# Mutating a minibinder against a cyclic nucleotide-binding protein

The starting design is a 70-residue, three-helix minibinder that rests two helices against its target, a cyclic nucleotide-binding domain-containing protein from Chloroflexota.

Target sequence: MGKLKVLRKCDIFRALDDKQLREAERMCDYEEFQAGTIICKQGNKEEKLYIIEHGTVGIILEAGPLAQRQVQAVTNNEVFGWSAMLDPYVCTATVKALENTKVLAFNGQELSGLCITRPEIGCRISRGVARVVASRLRQAYAQLLGVTALI

Starting design: SKDIIKFIIRELKVLVKILKNYPSNEGELEELYEIAADILEFLGKNSDPEFIEELKKILEELEDLIEKAQ

Here is the predicted structure of the unmutated complex.
Amino acid sequence: MGKLKVLRKCDIFRALDDKQLREAERMCDYEEFQAGTIICKQGNKEEKLYIIEHGTVGIILEAGPLAQRQVQAVTNNEVFGWSAMLDPYVCTATVKALENTKVLAFNGQELSGLCITRPEIGCRISRGVARVVASRLRQAYAQLLGVTALI
Amino acid sequence: SKDIIKFIIRELKVLVKILKNYPSNEGELEELYEIAADILEFLGKNSDPEFIEELKKILEELEDLIEKAQ
């Protein structure tokens, strides 16, 4: 069934062995969002880390009600919401479902707790999160260079 | 634009917090340092002081992490 398939493909969980993946599988539940749903609003508390099974969410920066910018899109087998594992547990950007989206949801503090009690899992997850964040930073930096290179 | 820079700074802050709590190797830390340093140099050329202080703080934290990884 679908949970393990998604977890094996996700960058933060695919380095786990089968035992470790089944531990992660027991911690997550399916959730669904209709197109247009604001999953987390910038500045609000972020409680869950999500992995998309099917769908697309937009990562949106808000400078004010009329100043919104979508900077990234997140789709199948990709993760968002990793700030749920980290103090102060705050959404760094608004996350909006761009279409009907089905996700695996982890309580961020429970996932953090697993990483603390099982350091070998924590090491593998943290390296996976670092890879994802670094990739998204590179994408955002490339966008910045592209905008400024038109002099 | 300002929005992309704000996003990058926010994600860098998140990443530093992750790496403080979940160890990483020196090579990965140095790569992140280079990205942050490149952005700071870019901002210096564009005179946007509000982000410069945040990036300097991030660079200091990354330097500390790199030193500990050695």

In the binder's first helix, Phe7 reaches the target's strand residues Ile59 and Leu61, while Ile4, Ile8, Leu12, Leu15 and Ile18 follow a helical target surface from Leu144 back to Ser126. The second helix lies against target Tyr141 and forms salt bridges with target Arg127 and Arg138.

All structures and outcomes here come from computation, not measurement. Each mutant is made from and compared with the template, the best design so far. Residues belong to the binder unless marked as the target's.

## Alanine in place of Tyr22

In the computational model, does this mutation tighten or loosen the complex?

Result: Neither; the modelled complex is about as tight, and the template stays. The loop tyrosine lies against target Cys115, Gly122 and Ser126, whereas alanine only grazes that serine. The ring's contacts appear dispensable.

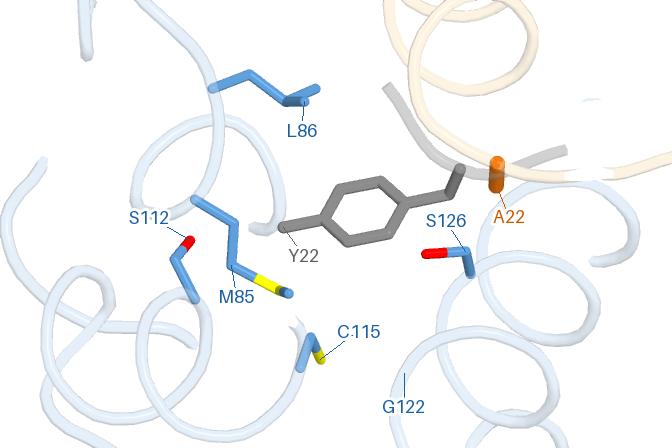
Alanine in place of Tyr22, with the old side chain gray, the new one orange, and target residues including Cys115, Gly122 and Ser126 blue. In every panel, a dashed line is a polar contact in that particular model; a bond that most other predictions lack is treated as absent in the text.

## Methionine in place of Asn21

Is predicted binding impaired by this first-helix mutation?

Result: No, predicted binding is preserved, and the template is unchanged. Neither the polar amide nor the longer, greasy methionine keeps a steady contact with the target, which may be why the swap matters little.

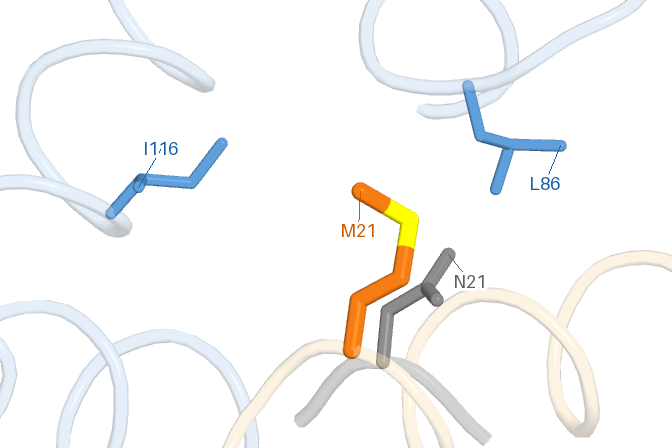
Methionine in place of Asn21, with target Leu86 and Ile116.

## Isoleucine in place of Val14, alanine in place of Tyr22, tyrosine in place of Phe42

Does this mutant bind less well than the template in the model?

Result: No, it is predicted to bind better and becomes the template. In the first helix, Val14 only brushes target Trp82, Ser83 and Leu86; isoleucine, one carbon larger, settles against the tryptophan and leucine. Ala22 again sheds the ring's contacts, and Tyr42 in the second helix loses phenylalanine's packing against target Leu144 and Thr148. Fuller hydrophobic contact at position 14 is a plausible cause, though that mutation is not tested alone.

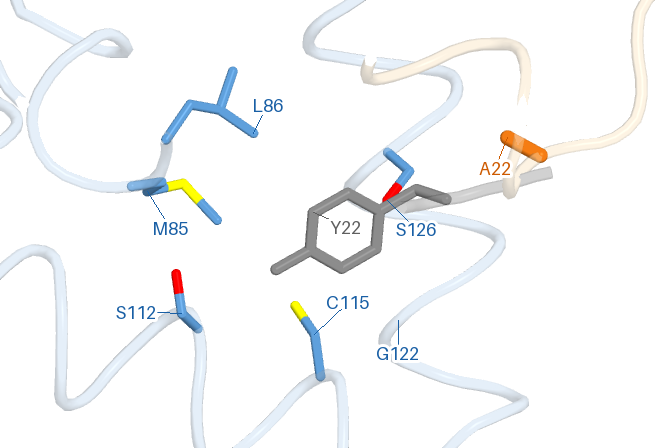
Alanine in place of Tyr22, with target residues including Leu86, Cys115 and Ser126.

## Methionine in place of Ile8, lysine in place of Arg10 and of Asp38

Do these mutations reduce how well the binder holds the target in the model?

Result: Yes, the predicted hold is reduced, so they are dropped. Met8 keeps three of isoleucine's partners but loses target Leu144. Lys10 still touches target Thr92 without arginine's hydrogen bond to its backbone, and Lys38, in the second helix, lacks aspartate's hydrogen bond to target Tyr141. Any of these losses could contribute.

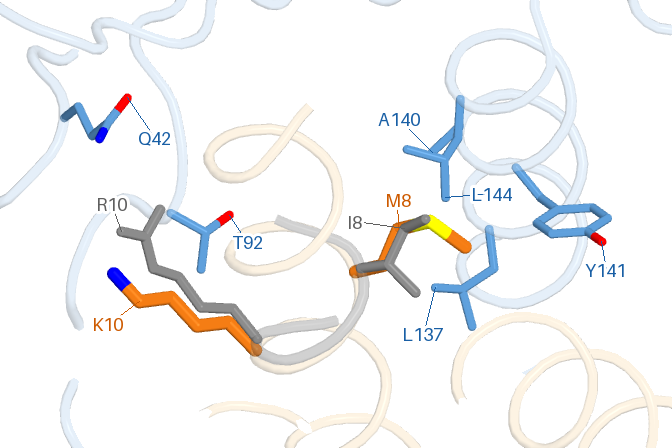
Methionine in place of Ile8 and lysine in place of Arg10, with target residues including Thr92, Leu137 and Leu144.

## Asparagine in place of Asp3, serine in place of Ile18, phenylalanine in place of Ile35

Say we build these into the binder. Gain, loss, or no real change in binding?

Result: A predicted loss, and the template stays. Neutral Asn3 gives up a salt bridge with target Arg69. Ser18 hydrogen-bonds to the backbone of target Ser126 but abandons the packing against target Leu86 and Val129. Phe35 adds contact with target Arg138, whose salt bridge to Glu31 disappears. A small polar residue seems ill suited to the greasy patch around position 18, but the three effects cannot be separated.

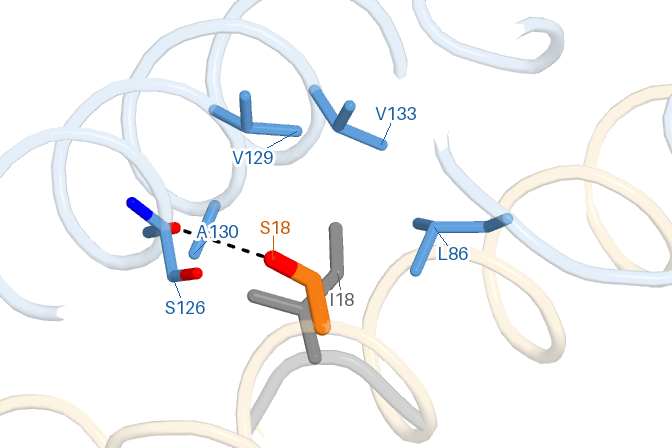
Serine in place of Ile18, with target residues including Leu86, Ser126 and Val129.

## Arginine in place of Asp3, leucine in place of Ile5, lysine in place of Arg10

Do these first-helix mutations tighten or loosen the modelled complex?

Result: They loosen the modelled complex and are not kept. Arg3 loses the salt bridge and puts a like charge near target Arg69. Leu5 only skims target Leu144, where isoleucine packs closely, and Lys10 again lacks the hydrogen bond to target Thr92. Both mutants with Lys10 fare worse, which suggests, without proving, that arginine's reach matters.

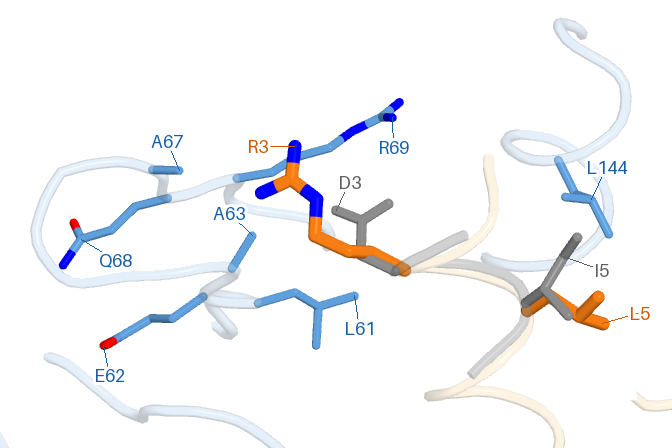
Arginine in place of Asp3 and leucine in place of Ile5, with target residues including Ala63, Arg69 and Leu144.

## Isoleucine in place of Leu19

Is predicted binding impaired by this first-helix mutation?

Result: Yes, predicted binding is impaired, so Leu19 stays. Its faint contact with target Ala130 vanishes, and Ile35 parts from target Leu137. These small changes do not readily explain the outcome. Isoleucine branches closer to the backbone and might disturb how the binder's helices fit together.

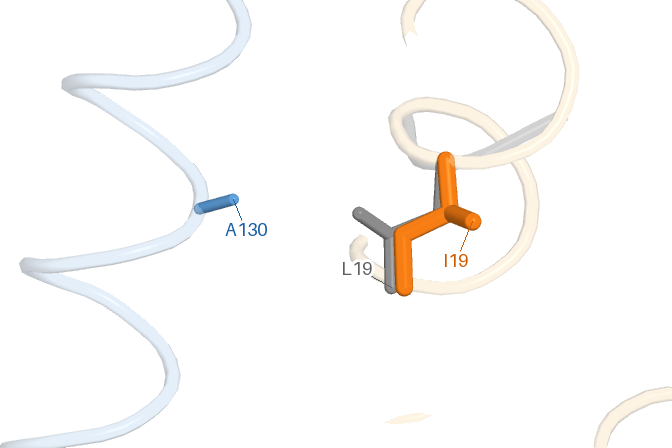
Isoleucine in place of Leu19, with target Ala130.

## Leucine in place of Ile4

Does this mutant bind less well than the template in the model?

Result: No, it is predicted to bind better, and Leu4 is carried forward. Leucine retains contact with target Arg69, Gln143 and Leu144 but not Ala140. Elsewhere, Ile39 gains contact with target Leu144, and Glu11 loses a hydrogen bond to target Trp82. The gain belongs to this single mutation, although the contacts leave its cause unclear. Leucine's shape or its greater preference for helices may help.

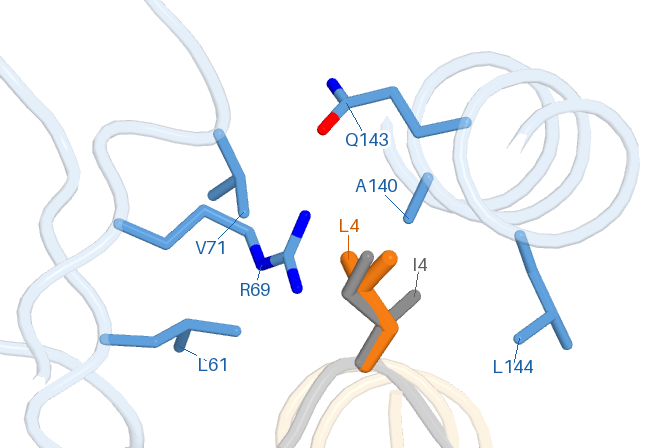
Leucine in place of Ile4, with target residues including Arg69, Gln143 and Leu144.

## Isoleucine in place of Glu11, phenylalanine in place of Leu12, leucine in place of Ile18

Do these first-helix mutations reduce the binder's modelled hold on the target?

Result: No, the predicted hold becomes firmer, and all three join the template. Ile11 trades glutamate's hydrogen bond to target Thr92 for packing against it, while still touching target Leu137. Phe12 meets that same leucine, as Leu12 does. Leu18 shifts from target Ser126 to Val133 and keeps its other partners. Removing a charge from this largely nonpolar face and improving the hydrophobic fit may both help, but the credit goes to the set.

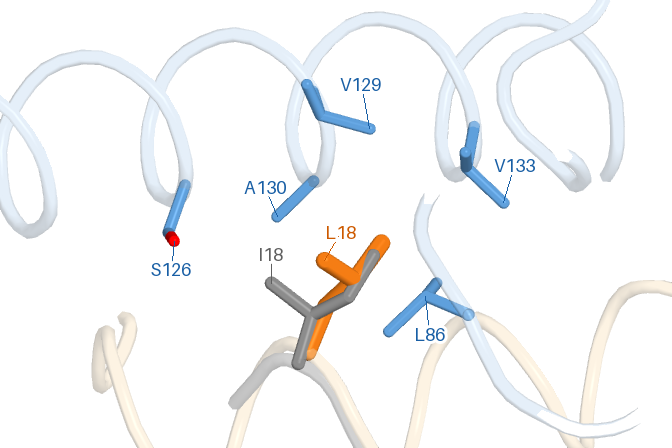
Leucine in place of Ile18, with target residues including Leu86, Val129 and Val133.

## Aspartate in place of Glu28

Say we shorten this acidic side chain in the second helix. Gain, loss, or no real change?

Result: No real change is predicted, and Glu28 stays. In this template glutamate only brushes target Arg138, so aspartate, with no lasting contact, seems to give up little.

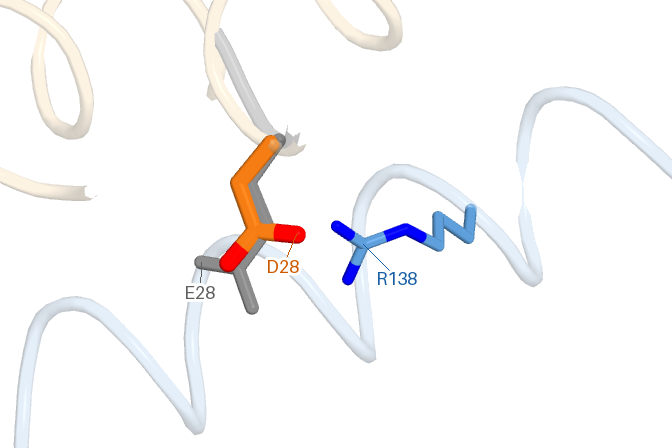
Aspartate in place of Glu28, with target Arg138.

## Methionine in place of Asn21, lysine in place of Asp38, aspartate in place of Glu61

In the model, do these mutations tighten or loosen the complex?

Result: They tighten the modelled complex, and this mutant becomes the template. Met21 gains light contact with target Leu86 and Ser126. Lys38 replaces a hydrogen bond to target Tyr141 with a glancing touch, and position 61, in the third helix, remains off the interface. The contacts do not explain the gain. Met21 alone makes little difference in the starting design and Lys38 appears in an earlier, poorer mutant, so context may matter.

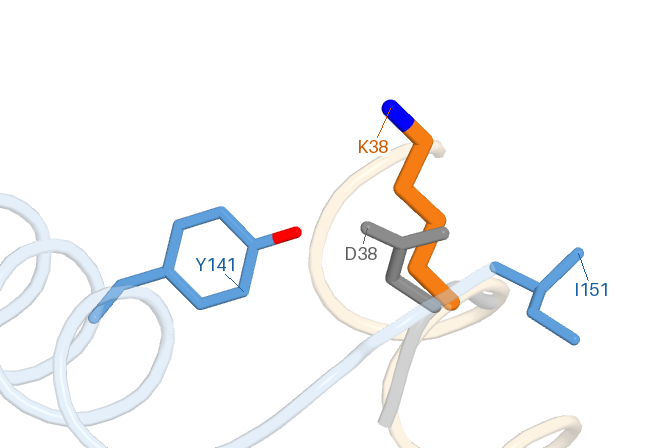
Lysine in place of Asp38, with target Tyr141 and Ile151.

## Alanine in place of Arg10, isoleucine in place of Leu15, glutamine in place of Lys38

Is predicted binding impaired by this combination?

Result: Yes, it is impaired in the model, and the template stands. Ala10 cannot supply arginine's hydrogen bond to the backbone of target Thr92. Ile15 exchanges target Ala130 for Leu137, and Lys17 loses its salt bridge with target Asp87. Gln38 restores a hydrogen bond to target Tyr141, apparently too little to compensate. Replacing Arg10 again accompanies a setback.

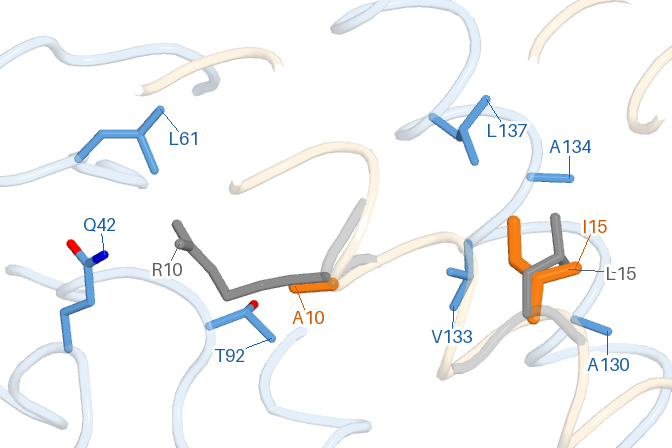
Isoleucine in place of Leu15 and alanine in place of Arg10, with target residues including Thr92, Ala130 and Val133.

## Aspartate in place of Ser1, tyrosine in place of Phe7, asparagine in place of Lys38

Does this mutant bind less well than the template in the model?

Result: No, it is predicted to bind about as well, and the template stays. Asp1, at the chain's tip, forms a salt bridge with target Arg69 as Asp3 loses its own. Tyr7 hydrogen-bonds to target Gln72 but leaves Val71, and Asn38 hydrogen-bonds to target Tyr141. The new polar bonds may merely offset lost contacts and the cost of shedding water.

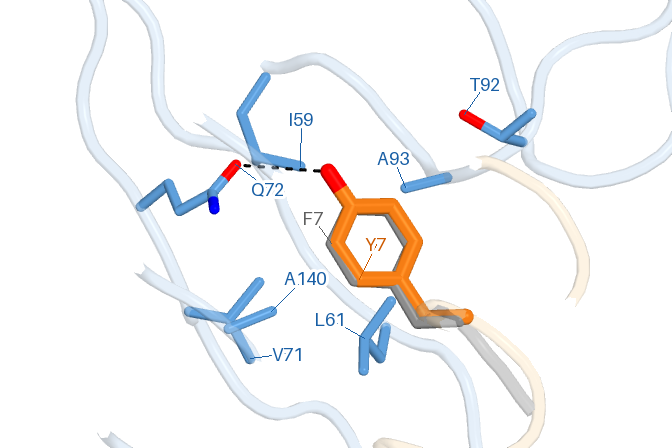
Tyrosine in place of Phe7, with target residues including Leu61, Val71 and Gln72.

## Glutamate in place of Asp3, tyrosine in place of Phe7, valine in place of Ile39

Do these mutations reduce the binder's modelled hold?

Result: No, the predicted hold is essentially unaffected, and none is adopted. Glu3 rests on target Ala63 instead of pairing with Arg69. Tyr7 again trades target Val71 for a hydrogen bond to Gln72, while the smaller Val39 keeps target Tyr141 but not Leu144. The effects may be small or may cancel.

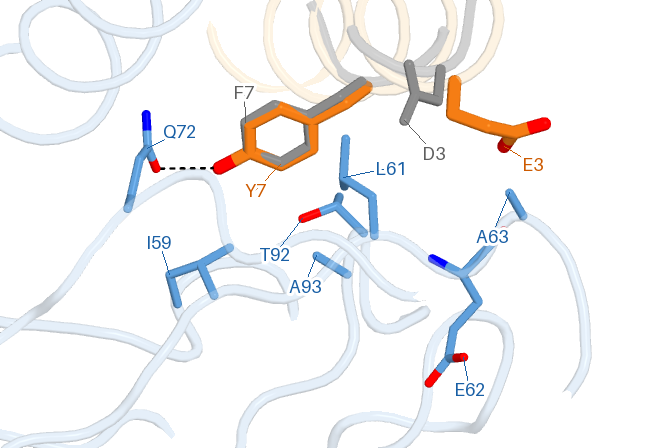
Tyrosine in place of Phe7 and glutamate in place of Asp3, with target residues including Leu61, Ala63 and Gln72.

## Glutamate in place of Asp3, leucine in place of Ile35, glutamine in place of Glu54

Say we introduce all three. Gain, loss, or no real change?

Result: No real change in predicted binding, so the template remains. Glu3 again leaves target Arg69, which now hydrogen-bonds to Ser1. Leu35 covers target Leu137 and Tyr141 as isoleucine does, suggesting that either shape fits. Neither residue at position 54, in the third helix, engages the target.

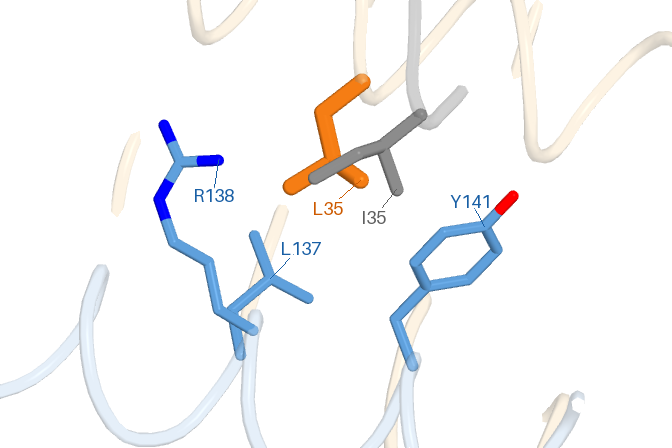
Leucine in place of Ile35, with target Leu137, Arg138 and Tyr141.

## Tyrosine in place of Ser1, lysine in place of Leu15, glutamine in place of Glu41

Do these mutations tighten or loosen the modelled complex?

Result: They loosen it greatly in the prediction and are discarded. The binder cannot be placed reliably, so its new contacts are unknown. In the template, Ser1 touches the target lightly and Glu41 has no steady partner, whereas Leu15 nestles among target Ala130, Val133 and Ala134. A charge in that nonpolar patch is the likeliest cause, though it is not isolated.

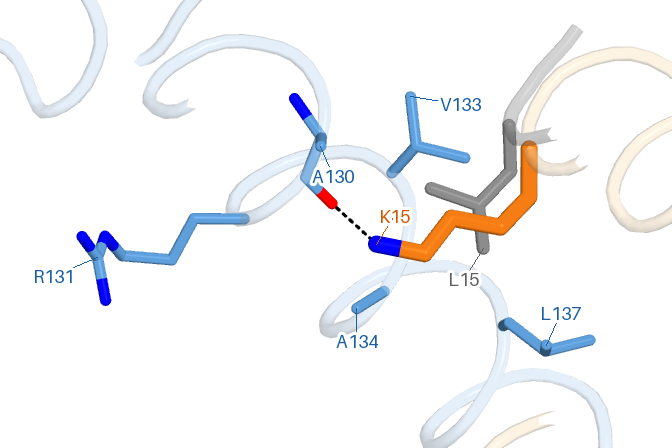
Lysine in place of Leu15, with target residues including Ala130, Val133 and Ala134.

## Glutamate in place of Asp3

Is predicted binding impaired by this mutation alone?

Result: No, predicted binding is preserved, and Asp3 stays. The longer acid lies against target Leu61 and Ala63 instead of bridging to Arg69. That salt bridge therefore seems replaceable, at least when the negative charge remains.

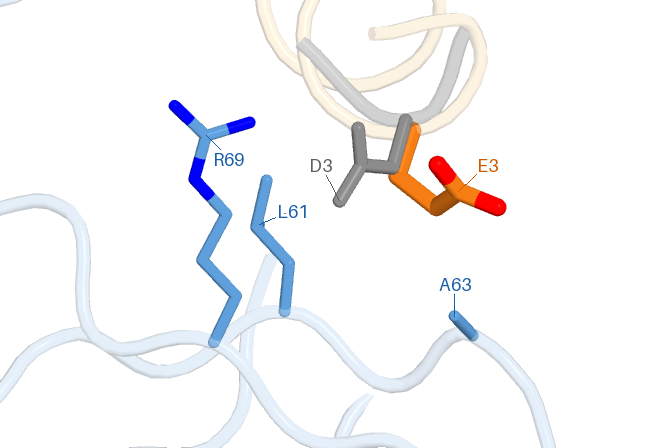
Glutamate in place of Asp3, with target Leu61, Ala63 and Arg69.

## The final design and what this target wants

The best design is predicted to bind far better than the start, with a confidently modelled interface. It carries the new residues Leu4, Ile11, Phe12, Ile14, Leu18, Met21, Ala22, Lys38, Tyr42 and Asp61.

Final sequence: SKDLIKFIIRIFKILVKLLKMAPSNEGELEELYEIAAKILEYLGKNSDPEFIEELKKILEDLEDLIEKAQ

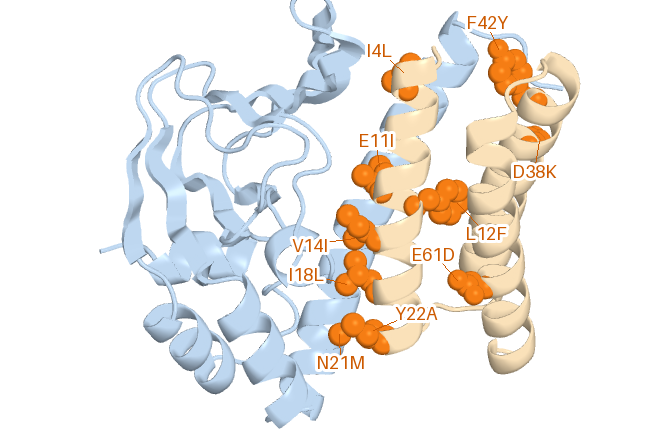
The whole final complex, with the target pale blue, the binder pale orange and side chains that differ from the start as orange spheres.

The predictions favor a continuous hydrophobic face on the first helix. That means leucine at position 4 beside target Leu144, an aromatic ring at 7 against target Leu61 and Ala93, and nonpolar residues at 8, 11 and 12 along target Leu137 to Leu144. It continues with isoleucine at 14 against target Trp82 and leucines at 15 and 18 around target Ala130 and Val133. On the second helix, aliphatic side chains at 35 and 39 cover target Tyr141. Only Leu4 is shown to improve the prediction by itself.

Around that face, the favored designs keep an acid at 3, Arg10 bonded to the backbone of target Thr92, Lys17 near target Asp87 and Glu31 near target Arg138. Positions 22, 28 and 38 tolerate change, and extra hydrogen bonds from 7 or 38 bring no clear gain. The predictions disfavor isoleucine in place of Leu19. On the less certain evidence of combined mutations, they also disfavor replacing Arg10, a positive charge at 3, a small polar residue at 18 and, most strongly, lysine at 15.